# Reading a nanobody's interface with an EF-hand protein

The target was an EF-hand domain-containing protein from Osteoglossocephalai, a group of bony fishes, and the sequence used may be just one domain of it. The site was mostly helical, with methionines and other hydrophobic side chains bordered by charged ones.

Target sequence: MPSNQNIQGGKAFGLLKDQQREKLEEINKEYLEDQKYSDEEDLAEKLDSFKNKYAEFDLNDQGEIDMMGLKRMMEKLGVPKTHLEMKKMISEVTGGSSDTINYRDFVKMMLGKRSAVLKLVMMFEDKANGASCKPDGPPPKRDIASLP

Starting nanobody: EVQLVESGGGLVQPGGSLRLSCAASGRTSILYYMAWFRQAPGQEREFVAGIILNVGRTLYADSVRGRFTNSRDNSKNTLYLQMNSLRAEDTAVYYCAAALFVFVGLRDHPGAMDYWGQGTLVTVSS

Residues are numbered sequentially along each chain, without an antibody numbering scheme. All structures and binding effects here were predicted by computer, not measured in a lab.

The nanobody met the site through all three of its binding loops, CDR1, CDR2 and CDR3. In each round, a script made swaps in the current lead, the best design up to that point.

## CDR1 and the CDR3 phenylalanines

Round 1 tried I30K in CDR1, where the binder's Ile30 only grazed the target's Glu45 and Ser49. The swap was predicted to leave the binder holding the target far less tightly. No reliable bound structure emerged, and such light contacts did little to explain the drop. The starting design remained the current lead.

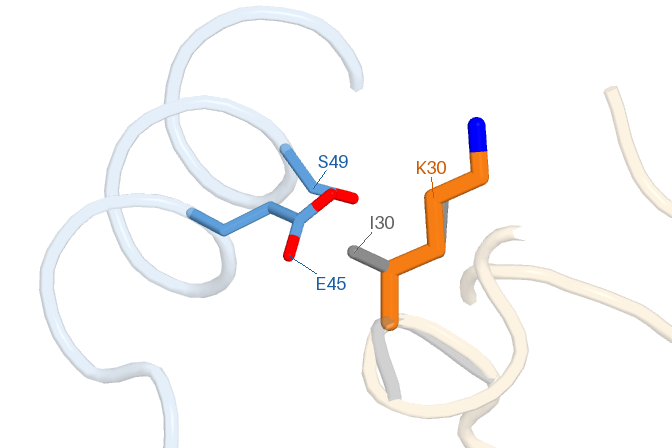
I30K near the target's Glu45 and Ser49, with the old side chain in gray, the new one in orange and target residues in blue. Here and below, any dashes link polar atoms that lie close in one sampled model; a bond that most other predictions lack is treated as absent in the text.

Round 2 made F101L in CDR3. The binder's Phe101 lay against the target's Lys53, Phe106, Met109 and Met110. Given leucine, the binder was expected to bind much worse, and its placement became uncertain. Leucine is hydrophobic too, but presumably could not cover this patch as a broad, flat ring did.

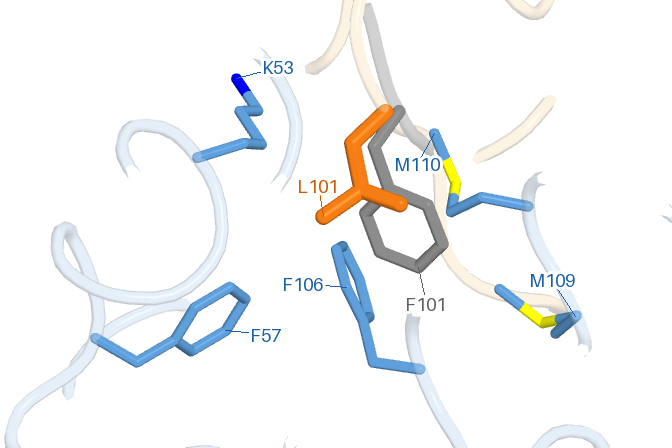
F101L among the target's Lys53, Phe57, Phe106, Met109 and Met110.

Round 3 brought Y32V to CDR1, replacing a tyrosine that brushed the target's Met109 and Met110. The prediction: a far worse binder, with no trustworthy docking position. The ring may have mattered more than its faint contacts suggested, perhaps by supporting neighboring binder loops.

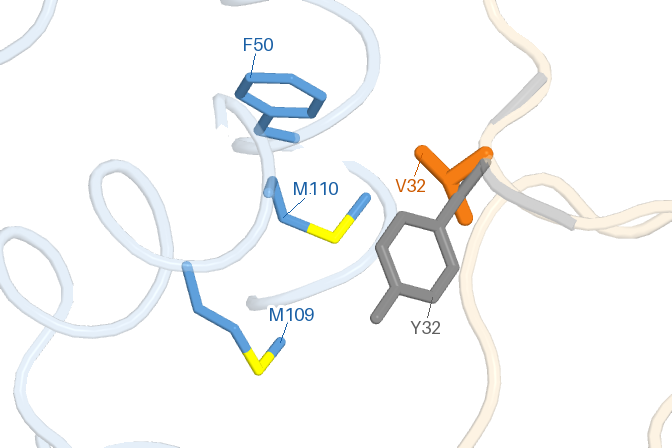
Y32V beside the target's Phe50, Met109 and Met110.

Round 4 tested F103I. The binder's Phe103, in CDR3, nestled among the target's Phe57, Leu70, Met89, Val93 and Ile101. This variant was computed to bind far more weakly than the current lead and could not be placed with confidence. A shorter, branched side chain likely left part of that hydrophobic pocket empty.

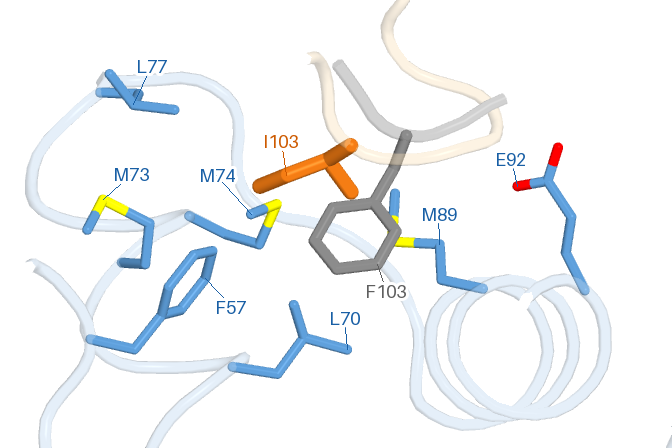
F103I with target residues including Phe57, Leu70, Met74 and Met89.

## CDR2 and the contacts around the pocket

Round 5 paired N54E with L106F. The binder's Asn54, in CDR2, hydrogen-bonded to the backbone of the target's Met109, while its Leu106, in CDR3, rested on the target's Met74 and Val79. Predicted affinity was far lower, and the complex was unresolved. Glutamate lacks asparagine's hydrogen-bond donor and phenylalanine needs more room than leucine, so either could have been responsible.

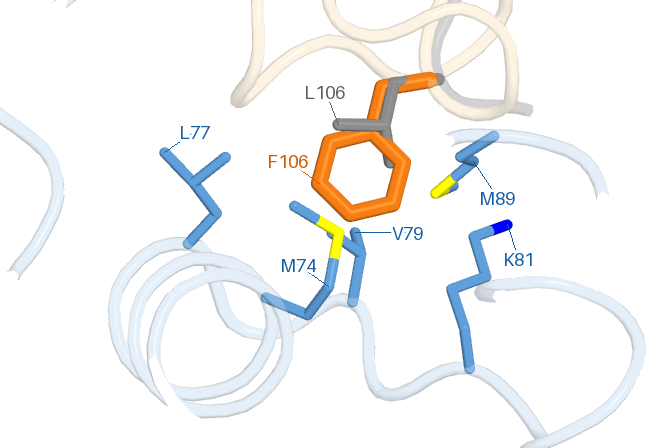
L106F near the target's Met74, Leu77, Val79, Lys81 and Met89.

Round 6 combined L100W and V104H in CDR3. The binder's Leu100 skimmed the target's Ser49, Lys53 and Met110, and its Val104 leaned on the target's Glu92 while hydrogen-bonding to it through the backbone. After these swaps, the binder was predicted to bind more loosely. Its position was unclear. Either ring might have crowded the loop, but their effects could not be separated.

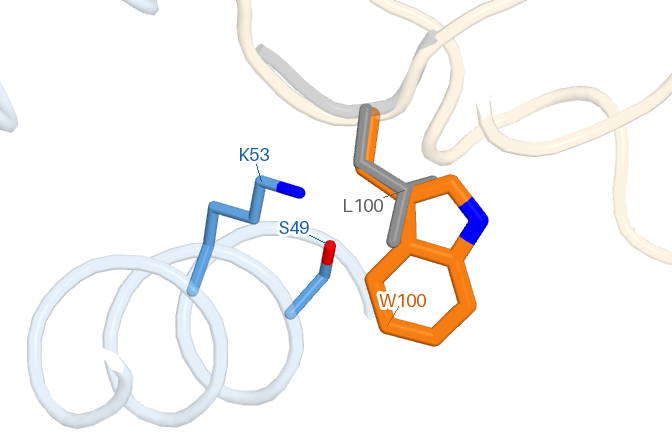
L100W next to the target's Ser49 and Lys53.

Round 7 made N54Q and F101I, changing the binder's hydrogen bond to the target's Met109 backbone and its ring against the target's Lys53, Phe106, Met109 and Met110. The pair was predicted to loosen binding greatly, and no convincing complex was found. Losing the ring may have been enough, as in round 2, though glutamine's extra length could also have spoiled the hydrogen bond.

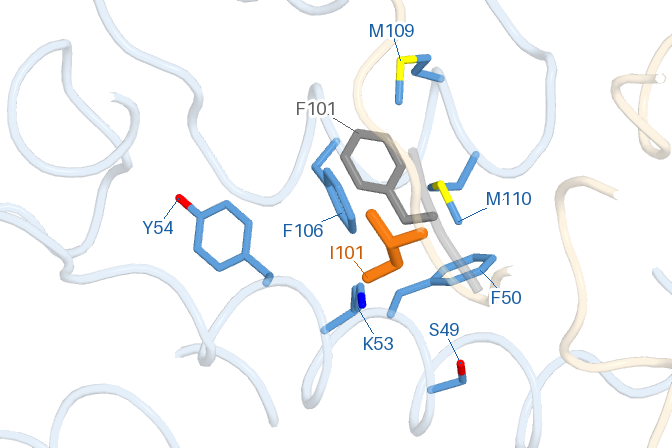
F101I with target residues including Lys53, Phe106, Met109 and Met110.

Round 8 tried R107P in CDR3, where the binder's Arg107 formed a salt bridge with the target's Glu92. With proline there, the binder was expected to bind much worse, and its orientation was in doubt. Beyond removing a charge, proline restricts the backbone and lacks an amide hydrogen, so it may have distorted the loop carrying the binder's Phe103 and Leu106.

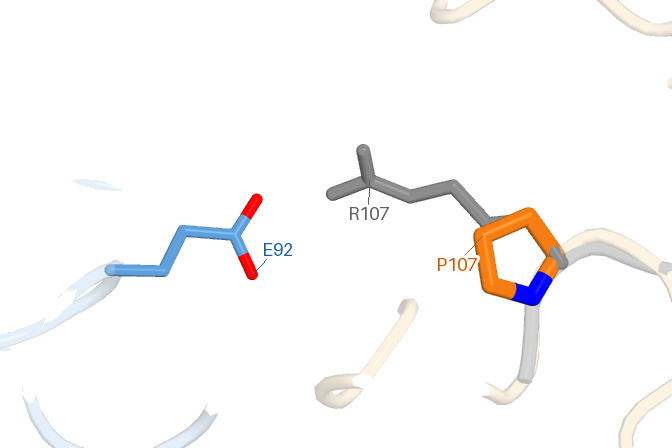
R107P opposite the target's Glu92.

Round 9 joined N54Y to H109W. The binder's Asn54 bonded to the target's Met109 backbone, and its His109, in CDR3, sat against the target's Val79. The computed result: a worse binder, without a dependable bound structure. Both replacements were bulkier and might have disturbed a close fit, but neither was tested alone.

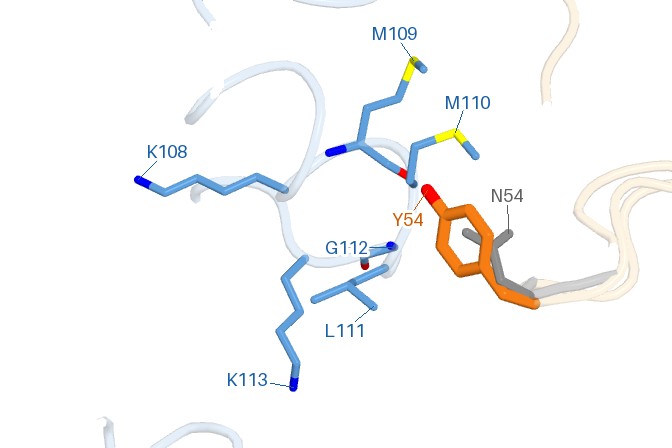
N54Y beside the target's stretch from Lys108 to Lys113.

## The methionine patch and the polar rim

Round 10 tested Y32R, again at the binder's tyrosine that lightly touched the target's Met109 and Met110. This variant was modelled to bind far more weakly than the current lead, with no settled position. Arginine has the length that valine lacked, which suggested that reach alone could not replace a ring beside these methionines.

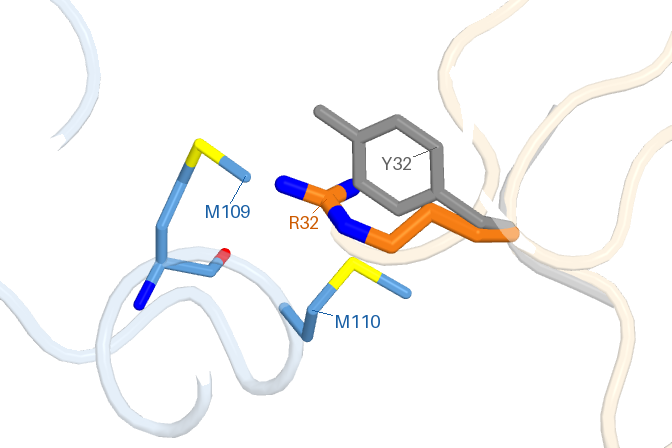
Y32R near the target's Met109 and Met110.

Round 11 made S29W and L100H. The binder's Ser29, in CDR1, hydrogen-bonded to the target's Asp42, and its Leu100 had only glancing contact with the target's Ser49, Lys53 and Met110. Predicted affinity came out far lower, and the docking was unreliable. Tryptophan put a large ring where a small hydroxyl had suited the acidic rim, though the histidine may have contributed too.

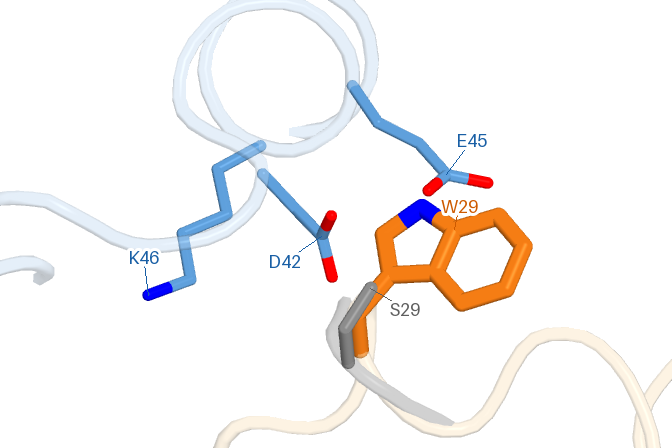
S29W by the target's Asp42, Glu45 and Lys46.

Round 12 returned to the pocket with F103V, replacing the binder's ring among the target's Phe57, Leu70, Met89, Val93 and Ile101. After the swap, the binder was expected to bind far more loosely, and no clear complex formed in the model. Valine is smaller still than isoleucine, reinforcing the inference that this pocket needed a large side chain to fill it.

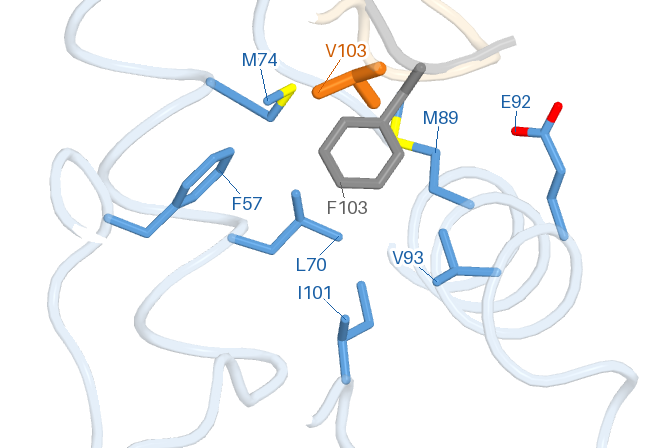
F103V with target residues including Phe57, Leu70, Met89, Val93 and Ile101.

Round 13 coupled Y32Q with L106Y. The binder's Tyr32 grazed the target's Met109 and Met110, and its Leu106 pressed on the target's Met74 and Val79. These swaps left the computed binding far weaker, and the binder's placement was uncertain. One removed a ring already implicated twice, while the other brought bulk and a hydroxyl to a greasy surface. Either could have done the damage.

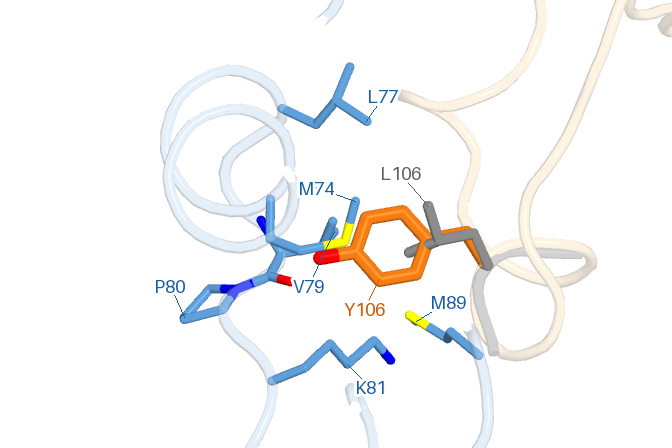
L106Y with target residues including Met74, Val79, Lys81 and Met89.

Round 14 tried D114Q in CDR3, where the binder's Asp114 made a salt bridge with the target's Lys53. Given glutamine, the binder was expected to bind much worse, and it could not be reliably positioned. A neutral amide cannot balance lysine's charge, so the lost pairing was the likely cause. The starting design was still the current lead.

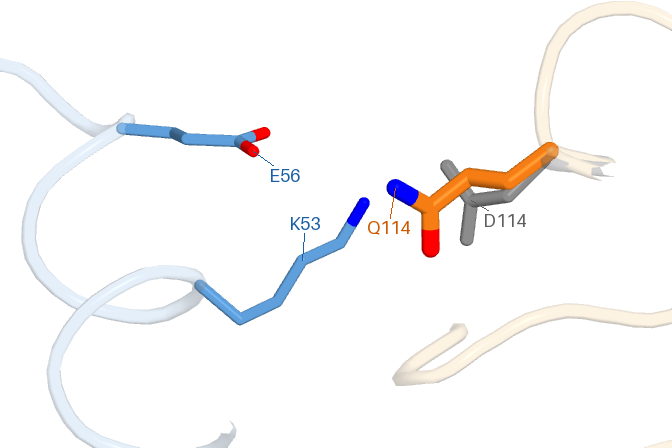
D114Q near the target's Lys53 and Glu56.

## Along CDR3

Round 15 made L100K, at the binder's leucine that skimmed the target's Ser49, Lys53 and Met110. The prediction: a better binder, which became the current lead. The nanobody shifted on the target, and its Lys100 only brushed the target's Ser49 and Met110, so direct contacts did not explain the gain. A flexible chain with a water-friendly tip may simply have suited this edge position.

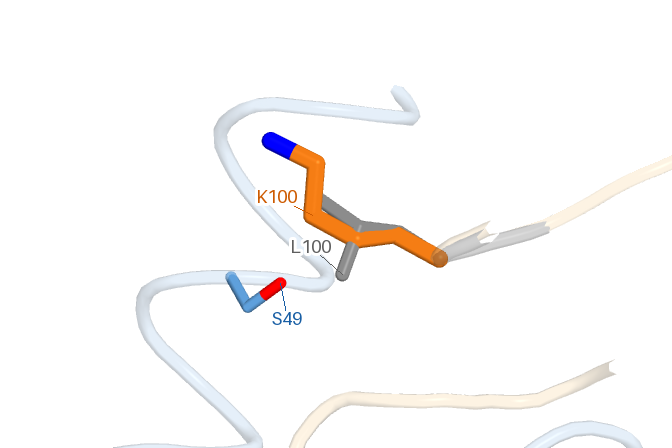
L100K beside the target's Ser49.

Round 16 added Y32F and R107I. In the shifted lead, the binder's Tyr32 lay firmly on the target's Met110, and its Arg107 formed salt bridges with the target's Glu92 and Asp126. This variant was computed to bind more strongly than the current lead, and both swaps were kept.

The binder moved again. Its Phe32 stayed on the target's Met110, while its Ile107 made no lasting target contact. Also gone were the contact between the binder's Arg57 and the target's Asp126, and the hydrogen bond from the binder's Gly105 backbone to the target's Lys81. These losses did not explain the gain, and neither swap could be credited alone. Still, the result suggested that the ring at position 32 mattered more than its hydroxyl, and that proline's trouble in round 8 went beyond a missing salt bridge.

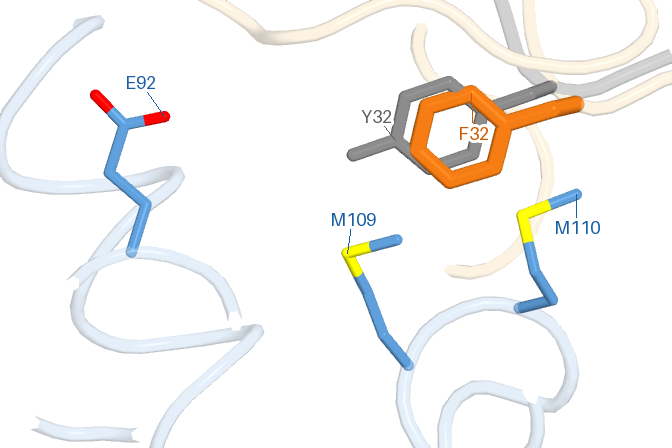
Y32F shown with the target's Glu92, Met109 and Met110.

Round 17 tested G105L in CDR3, where the binder's Gly105 now made only slight contact with the target's Lys81. Predicted affinity was higher than the current lead's, and the swap was kept. The new Leu105 settled against the target's Glu85 and Met89 as the binder shifted, while the binder's Phe103 lost its contact with the target's Val93. Leucine likely helped by covering nonpolar surface that glycine, with no side chain, could not reach.

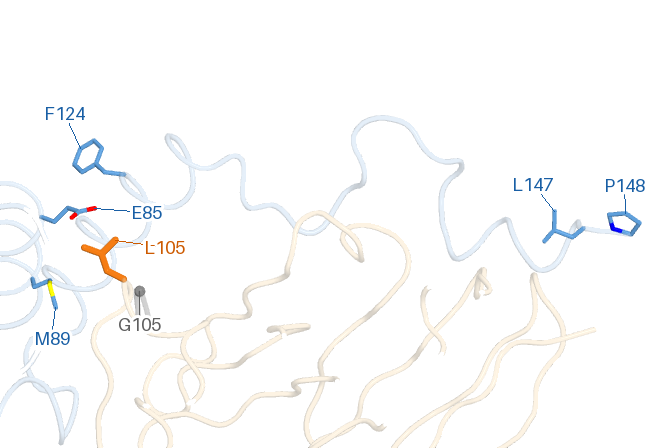
G105L with the target's Glu85, Met89, Phe124, Leu147 and Pro148.

## The whole interface

The best design carried Y32F, L100K, G105L and R107I. It was predicted to bind far better than the starting nanobody, with a confidently modelled interface.

Final nanobody: EVQLVESGGGLVQPGGSLRLSCAASGRTSILFYMAWFRQAPGQEREFVAGIILNVGRTLYADSVRGRFTNSRDNSKNTLYLQMNSLRAEDTAVYYCAAAKFVFVLLIDHPGAMDYWGQGTLVTVSS

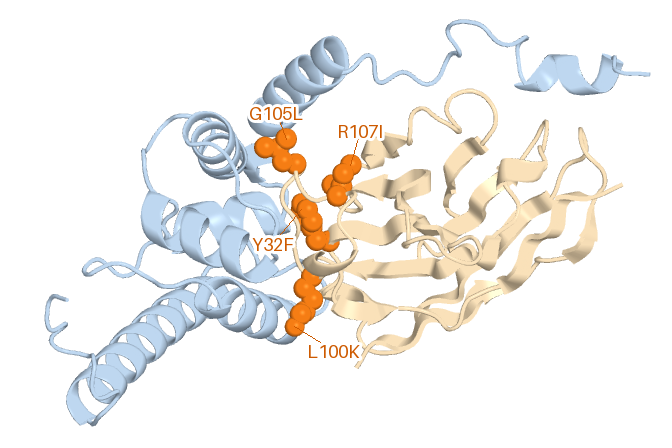
The final complex, with the target in pale blue, the binder in pale orange and the side chains that differ from the start as orange spheres.

The predictions favored a hydrophobic center built on aromatic rings: the binder's Phe101 against the target's Lys53, Phe106, Met109 and Met110, its Phe103 among the target's Phe57, Leu70, Met89 and Ile101, and its Phe32 on the target's Met110. Beside these, the binder's Leu105 and Leu106 covered the target's Glu85, Met89, Met74 and Val79.

Around that center, the favored design paired the binder's Asp114 with the target's Lys53, and its Arg27 and Ser29 with the target's Glu45, where its Ile30 also packed. The binder's Asn54 and His109 hydrogen-bonded to the backbones of the target's Met109 and Leu77, respectively, and its Val104 backbone bonded to the target's Glu92. Lysine was preferred to leucine at binder position 100, while a charge at 107 appeared dispensable.

The predictions argued against giving up the rings at binder positions 32, 101 and 103, neutralizing Asp114, or placing lysine at 30 or proline at 107. Larger side chains at 29, 54, 104, 106 and 109, and rings at 100, also looked unfavorable, though these were only tested in pairs.